Student: How does a binder grip a site made mostly of loops, where acidic side chains, glycines and prolines are common and large hydrophobic groups are scarce? The target is a DUF2961 domain-containing protein from the Terrabacteria group: MLYSCPTHVRSYAATAENQTAARGAGGQANNGRKGSACIHPFKAGAVQTLLDAEGPGIVRHIWCTVPPGNPAVMRNLIIRMYWDGQETPSVEVPLGDFFGVAHGRQRCLVTDYVTMQSGKGFNCWIPMPFRKRARITVENDAGFDVDMLFYQVDFTRGDRLDEDAGYFHAQFRRQNPCPLYEDFVILDGIEGPGVYLGTVIGVRSILQAKTWFGEGELKFFIDEDETHPTICGTGLEDYVGSAWGLQEVVTPEQGAPLVEYEKTLFSMYRFHGKDPIYFRESLKATLQQLGFGPRESSDAFYGERSVCYPAPGVPEDSENCLFERSDDVCSVAYWYQTRPTKPFPALPDREARTADLLEDGEKGPERADV

The starting design is a 75-residue minibinder: MILYRAAVADERGEKVTVIFYDTGEIVSVEDEDGELIDDLSDDELDYIRLQIARKFISFFNREGYSVSHKQFVRR

The predicted pose of the binder on its target:
Amino acid sequence: MLYSCPTHVRSYAATAENQTAARGAGGQANNGRKGSACIHPFKAGAVQTLLDAEGPGIVRHIWCTVPPGNPAVMRNLIIRMYWDGQETPSVEVPLGDFFGVAHGRQRCLVTDYVTMQSGKGFNCWIPMPFRKRARITVENDAGFDVDMLFYQVDFTRGDRLDEDAGYFHAQFRRQNPCPLYEDFVILDGIEGPGVYLGTVIGVRSILQAKTWFGEGELKFFIDEDETHPTICGTGLEDYVGSAWGLQEVVTPEQGAPLVEYEKTLFSMYRFHGKDPIYFRESLKATLQQLGFGPRESSDAFYGERSVCYPAPGVPEDSENCLFERSDDVCSVAYWYQTRPTKPFPALPDREARTADLLEDGEKGPERADV
Amino acid sequence: MILYRAAVADERGEKVTVIFYDTGEIVSVEDEDGELIDDLSDDELDYIRLQIARKFISFFNREGYSVSHKQFVRR
């Protein structure tokens, strides 16, 4: 409660000027005026500790920023979080994607969980309990120096955590392309008890013809589910709260901060803060790769690999069908679990994280006949 | 015909440099060391053509082409 004044909880912040978050240690430079306000330069290959704190405690807010405008920076700065002395991370995500916008793009996003204010100020309000230790790092895997890194991690210590309080987790995945006839895997192989908090989904359509990419269903396989999920959605734009297409709308829980039909580049999100998905033993989350549009467009692009299905409510002789797609898809899954995490699948490397996102393909290939 | 040069990943994920026509026909493929690869199968060439299509489909569509994994056809 906002008006509760407990005496066993103490507030702290880790910043460049007080990196250990030690009591009474901030603001010492220049006789208390201003000194080391950021990390500069944030060297290629460096791993900057944003937080290393003893518990019990709760991380309550993370703010950070870097010089804007570089997709390579957004995809190649990697945020990791480690709880209670784990050697493998519970959070491992490119910085831009973690703060809610895919493809290395920067857009205004305002949700109750993460914000990217004017595309530049990154905030996370997701509470992150820890019993023994919290360690948060950012690695510069861009292959070049980043001029400045500003950060503030606000946290409390002395908190009394419930027995069932889970540890925060987040995982990034990308398949470019996601293979034809296969669902994109958002999350697999995690152990409960836990609660699924939300999803960021990025799509870069490879088929450029006037077709819809988002007919595929979100599927959540819970506990004993195997072939068939307990939770099965209706379509990608429906999962993020839209209908009859996707519009650039941002809400506290769900929406799409990036909708560029001409570039076929989309970033969207759903947080389950009001509709948590609980799992006792296990959870798998997938996105079906299915589109809608002229069968001729599918046939022309996929050739003999093209597969089309009749669409409900569409005449049998219609030129339009549901069809199998192979697009560039990425995601961030956010969840809590009470057990220590297993090691994540390897994060895609620098090239795989940024492939086709740095505008080279839009310029076209070099002429070779000069 | 227009001749292009681009780098893409082959089916093993290895970087190759490709010379190709605006029809999608591949003229040559070089490995990362610049050595000519001259024993590619039709399936391997189709894969490389697909990678080119994936990378440059926006460009070719704007230039008036219909793009597939086998060929680029001017509309």

Tutor: Loops can cost entropy to hold still, and charged groups give up water reluctantly, so a binder has to repay both costs. Every structure and outcome here is computed, with no measured affinity behind it. Each step is compared with the parent sequence, meaning the best design so far.

Student: Say what R5Q, F20R and K55R do to the interaction with the target.

Tutor: They are predicted to loosen it, leaving no reliable binding position. In the parent sequence, Arg5 on the first strand forms a salt bridge and a backbone hydrogen bond with target Glu366. Binder Phe20, on the second strand, rests against target Pro365, while Lys55 on the helix only grazes the target. Losing a charge pair or a ring contact could hurt, but the effects cannot be separated.

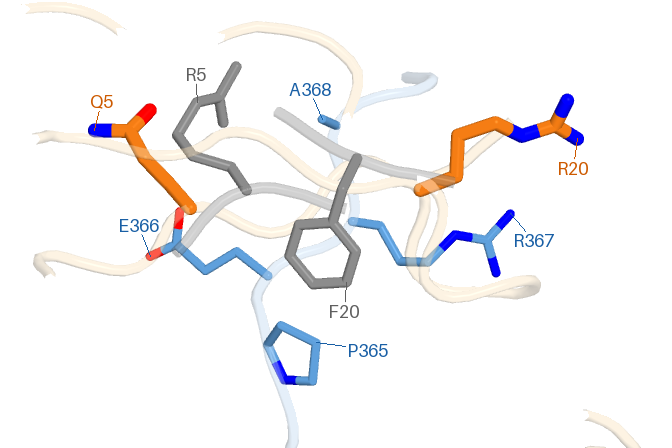
R5Q and F20R near target Pro365 and Glu366, with old side chains gray, new ones orange and target residues blue. Here and below, any dashes link polar atoms that lie close in one sampled model; a bond that most other predictions lack is treated as absent in the text.

Student: Do Y4M, R54W and K55H reduce binding?

Tutor: Yes, predicted binding falls, and the placement becomes uncertain. The binder's first-strand Tyr4 lies against target Pro365 and Arg367, and its helical Arg54 meets target Ile206. Methionine may substitute poorly for a flat ring, though either helix replacement could also contribute.

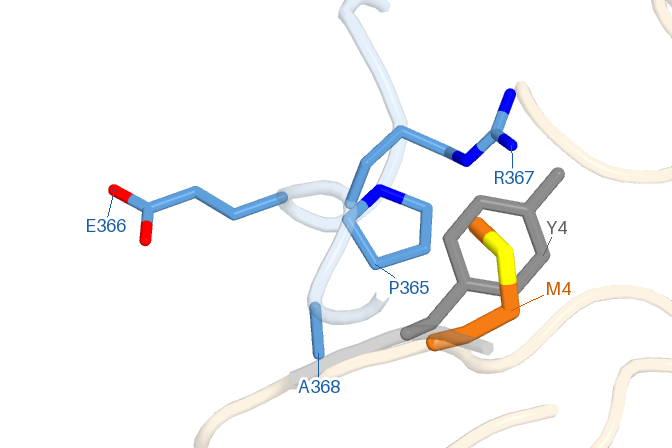
Y4M beside target Pro365 and Arg367.

Student: Is the variant with F60V and R62E better, worse or the same?

Tutor: Worse in the prediction, with no dependable arrangement. On the parent's helix, Phe60 touches target Pro365 and Arg62 hydrogen-bonds to the backbone of target Glu362. Valine has less reach, and glutamate swaps a hydrogen-bond donor for a negative charge near an acidic loop. Either might be responsible.

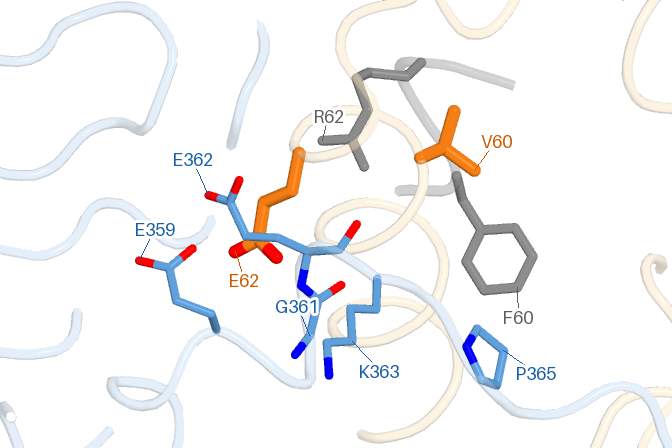
F60V and R62E near target Glu362 and Pro365.

Student: Were the binder to carry A6M, F20Y and F59Y, how would it fare?

Tutor: Likely worse than the parent sequence. Binder Ala6, on the first strand, only brushes target Pro365. Binder Phe20 and helical Phe59 both lean on that proline, with Phe59 also covering target Lys363 and Gly364. Extra bulk and hydroxyl groups might crowd this patch, but no trustworthy complex emerges to show it.

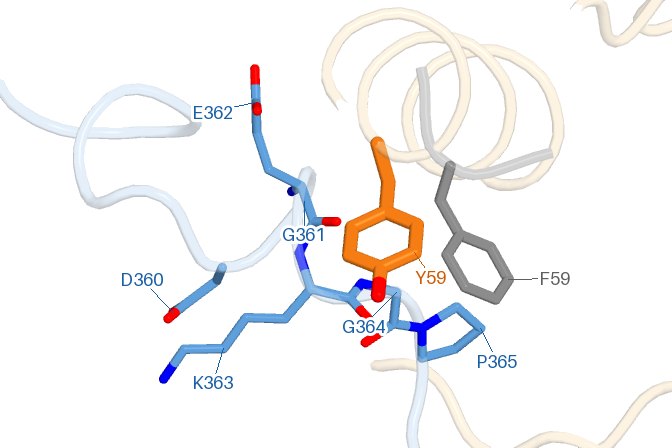
F59Y alongside target Lys363, Gly364 and Pro365.

Student: What does F56Q alone do to the interaction?

Tutor: It loosens the modelled interaction and leaves the binder's position unresolved. Phe56 on the binder's helix covers target Gly361, Gly364 and Pro365. Glycines expose their backbone to a broad ring, and flexible, polar glutamine probably cannot supply the same surface.

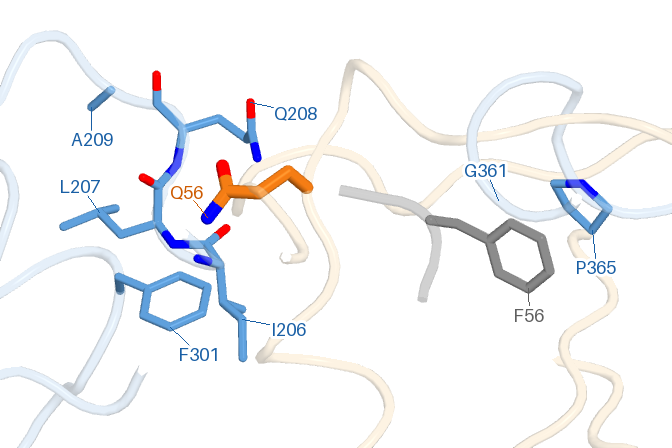
F56Q near target Gly361 and Pro365.

Student: Does F59G reduce binding?

Tutor: Yes, it is expected to, and no clear docking remains. Glycine removes the binder ring lying along target Lys363 through Pro365, and may also destabilize the helix.

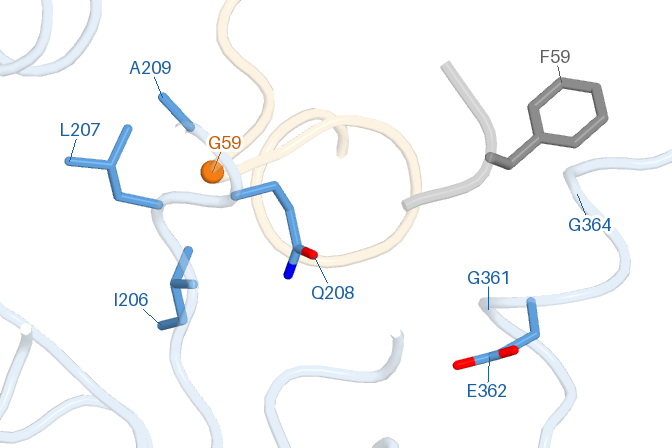
F59G near target Gly361, Glu362 and Gly364.

Student: Is R54V better, worse or the same as the parent sequence?

Tutor: About the same, as computed. Valine touches target Ile206 from the helix as arginine does, although binder Phe56 loses touch with target Gly361. That suggests the positive charge is dispensable here. The starting design stays the parent sequence.

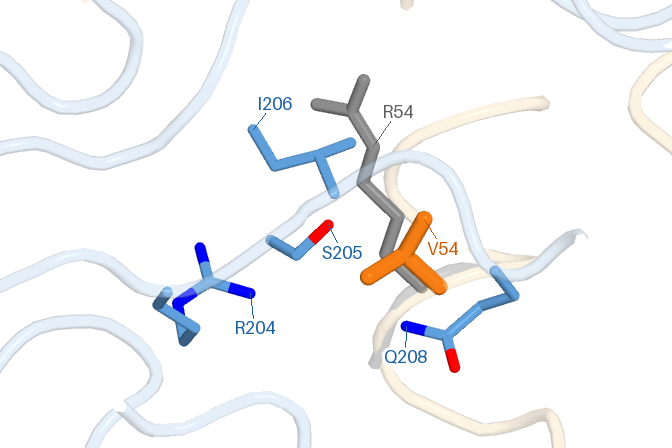
R54V beside target Ile206.

Student: How would the binder fare with F59W, R62T and S66D?

Tutor: Likely far better, and all three are carried forward. The binder shifts, and its Trp59 keeps the contacts with target Lys363 through Pro365 while also reaching target Phe144. Binder Thr62 gives up arginine's bond to target Glu362, nestles against target Val73, Phe144 and Val146, and bonds backbone to backbone with target Asp147. Binder Asp66, on the fourth strand, makes no lasting contact, like the serine before it.

Elsewhere, binder Ser58 and Asn61 gain hydrogen bonds to the target backbone at Gly69 and Pro68, respectively. Binder Glu63 meets target Phe144, while binder Phe60 leaves target Pro365. The larger ring and compact threonine plausibly let the helix span several loops, but no single replacement can take the credit.

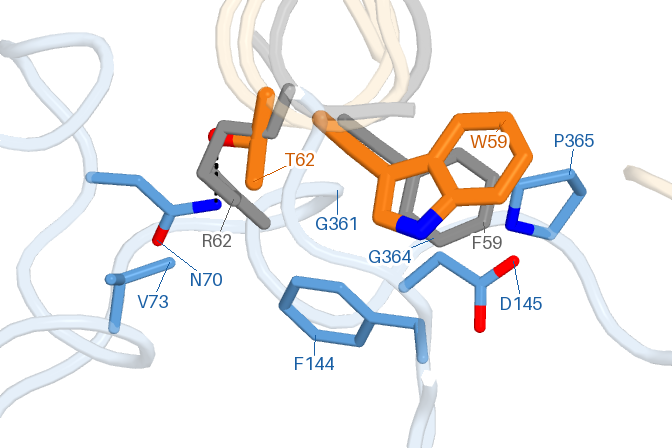
F59W and R62T among target Val73, Phe144, Gly364 and Pro365.

Student: Say what I2A and R5E do to the interaction.

Tutor: They greatly loosen it in the prediction, leaving no convincing fit. Ile2, in the binder's opening loop, rests on target Arg367, and alanine offers less surface. Glutamate at binder position 5 would face its former salt-bridge partner, target Glu366, with a like charge. Both variants lacking Arg5 fare worse, though neither isolates it.

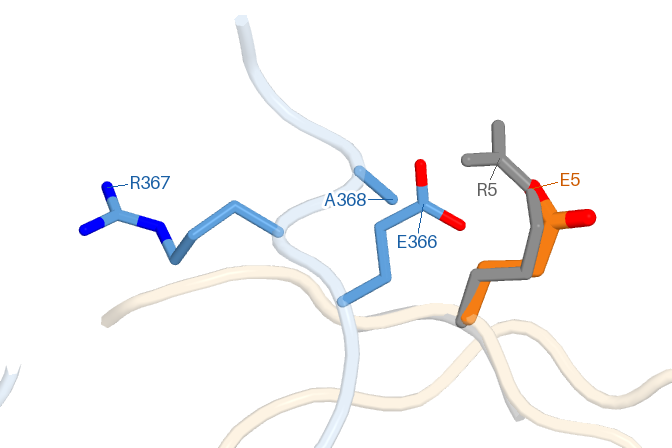
R5E next to target Glu366 and Ala368.

Student: Does Y4G reduce binding?

Tutor: Yes, predicted binding drops sharply, and the bound geometry is uncertain. Glycine strips away the binder ring that contacts target Pro365 and Arg367. It may also slacken the first strand, which pairs with the target's backbone on either side of this position.

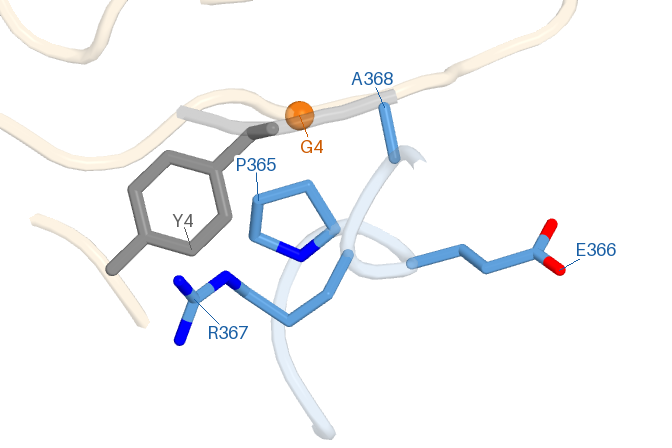
Y4G beside target Pro365 and Arg367.

Student: Is the variant with L3E and K55F better, worse or the same?

Tutor: Far worse by computation, with no well-defined complex. The binder's first-strand Leu3 shares a backbone hydrogen bond with target Ala368 and touches both it and Asp369, which could repel a glutamate. In the current parent sequence, Lys55 forms a salt bridge with target Asp360, which phenylalanine cannot do. Both replacements may matter.

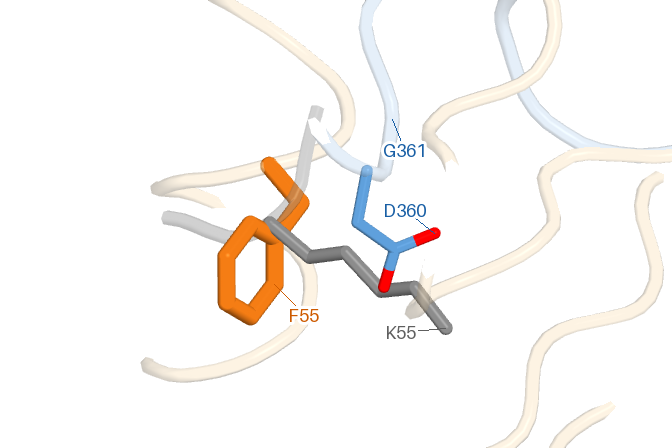
K55F near target Asp360 and Gly361.

Student: Were the binder to carry W59Q, how would it fare?

Tutor: Likely far worse, and it cannot be placed with any assurance. Binder Trp59 links target Phe144 with the stretch from Lys363 to Pro365. Glutamine can donate a hydrogen bond as tryptophan can, so the missing ingredient is probably the broad aromatic face, consistent with the earlier glycine result here.

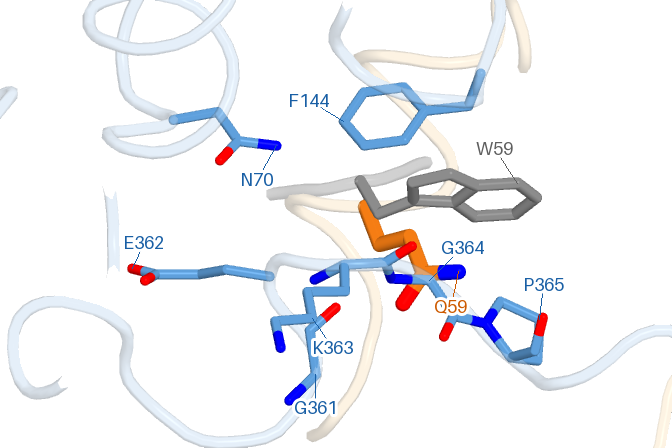
W59Q amid target Phe144, Lys363, Gly364 and Pro365.

Student: What does A9T do to the interaction?

Tutor: It tightens the predicted interaction greatly and joins the parent sequence. Yet neither alanine nor threonine at this first-strand position steadily touches the target. Elsewhere, binder Arg74 switches its salt bridge from target Asp145 to Asp147, binder Ser58 loses its bond to target Gly69, and binder Glu63 leaves target Phe144. Threonine's preference for strands might help, but the contacts do not explain so large a gain.

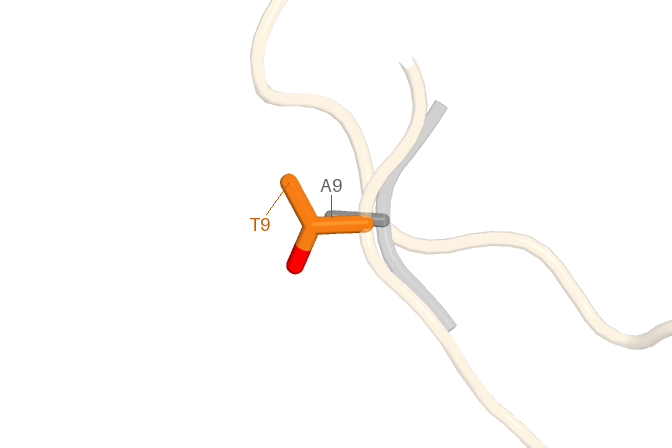
A9T on the binder, with no target residue near enough to be drawn.

Student: Do E63Q and S68N reduce binding?

Tutor: No, they increase predicted binding, and both are kept. In the parent sequence, helical Glu63 hydrogen-bonds to the backbone of target Asp145 while sitting close to its negative charge. Glutamine keeps the bond without the charge, which plausibly relieves repulsion. Binder position 68, in a loop, has no stable contact before or after, though it may still contribute. Meanwhile, binder Trp59 adds a contact with target Glu362, and binder Thr62 trades target Phe144 and Val146 for Asn70.

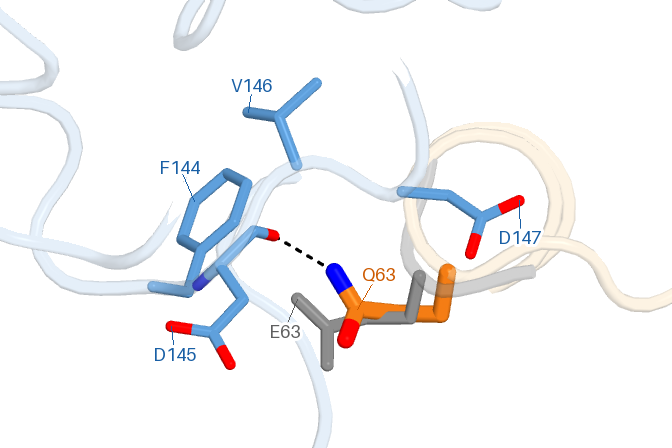
E63Q beside target Phe144, Asp145 and Asp147.

Student: Is I2V better, worse or the same as the parent sequence?

Tutor: About the same in the prediction, so Ile2 stays. Valine in this binder loop still touches target Arg367, suggesting that a smaller branched side chain is enough.

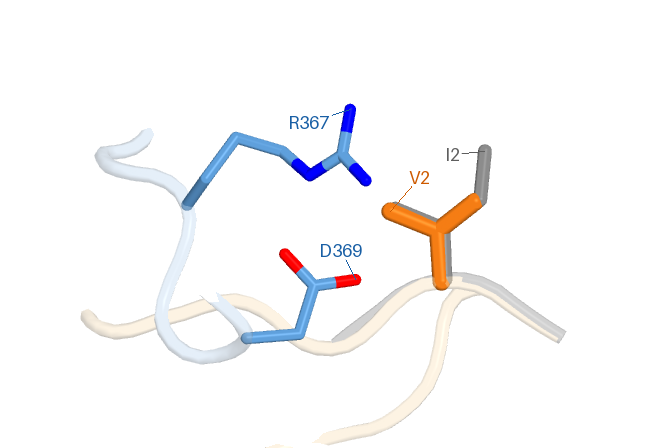
I2V near target Arg367 and Asp369.

Student: Which design comes out best overall?

Tutor: The one carrying A9T, F59W, R62T, E63Q, S66D and S68N, which is predicted to bind far better than the start, with a confidently modelled interface: MILYRAAVTDERGEKVTVIFYDTGEIVSVEDEDGELIDDLSDDELDYIRLQIARKFISWFNTQGYDVNHKQFVRR

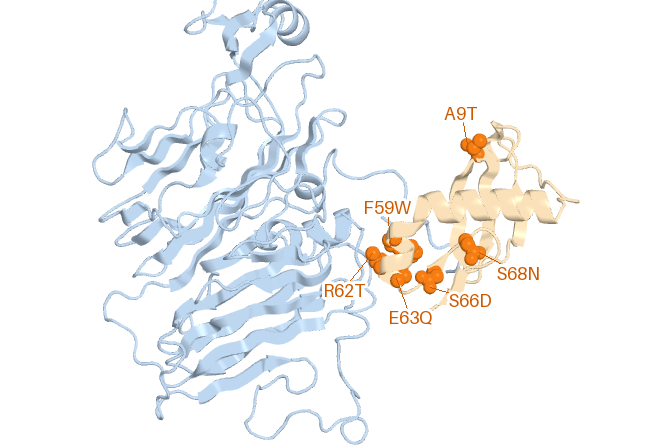
The whole final complex, with the target pale blue, the binder pale orange and side chains that differ from the start as orange spheres.

Student: What does this target want from a binder?

Tutor: The predictions favor aromatic rings around target Pro365 and the nearby glycines, supplied by binder Tyr4, Phe20, Phe56 and Trp59. Single replacements support all but Phe20, and tryptophan also reaches target Phe144. Alongside them, binder Leu3 and Arg5 pair their backbones with target Ala368 and Glu366.

The favored design meets the neighboring loops with neutral polar side chains, its Ser58, Asn61, Thr62 and Gln63, and sets its positive Lys55 and Arg74 opposite target Asp360 and Asp147. Threonine is preferred at binder position 9 for unclear reasons, while positions 2 and 54 tolerate valine. The predictions argue against trading the central rings for glycine or glutamine and, more tentatively, against placing glutamate near the target's acids at binder positions 3, 5, 62 and 63.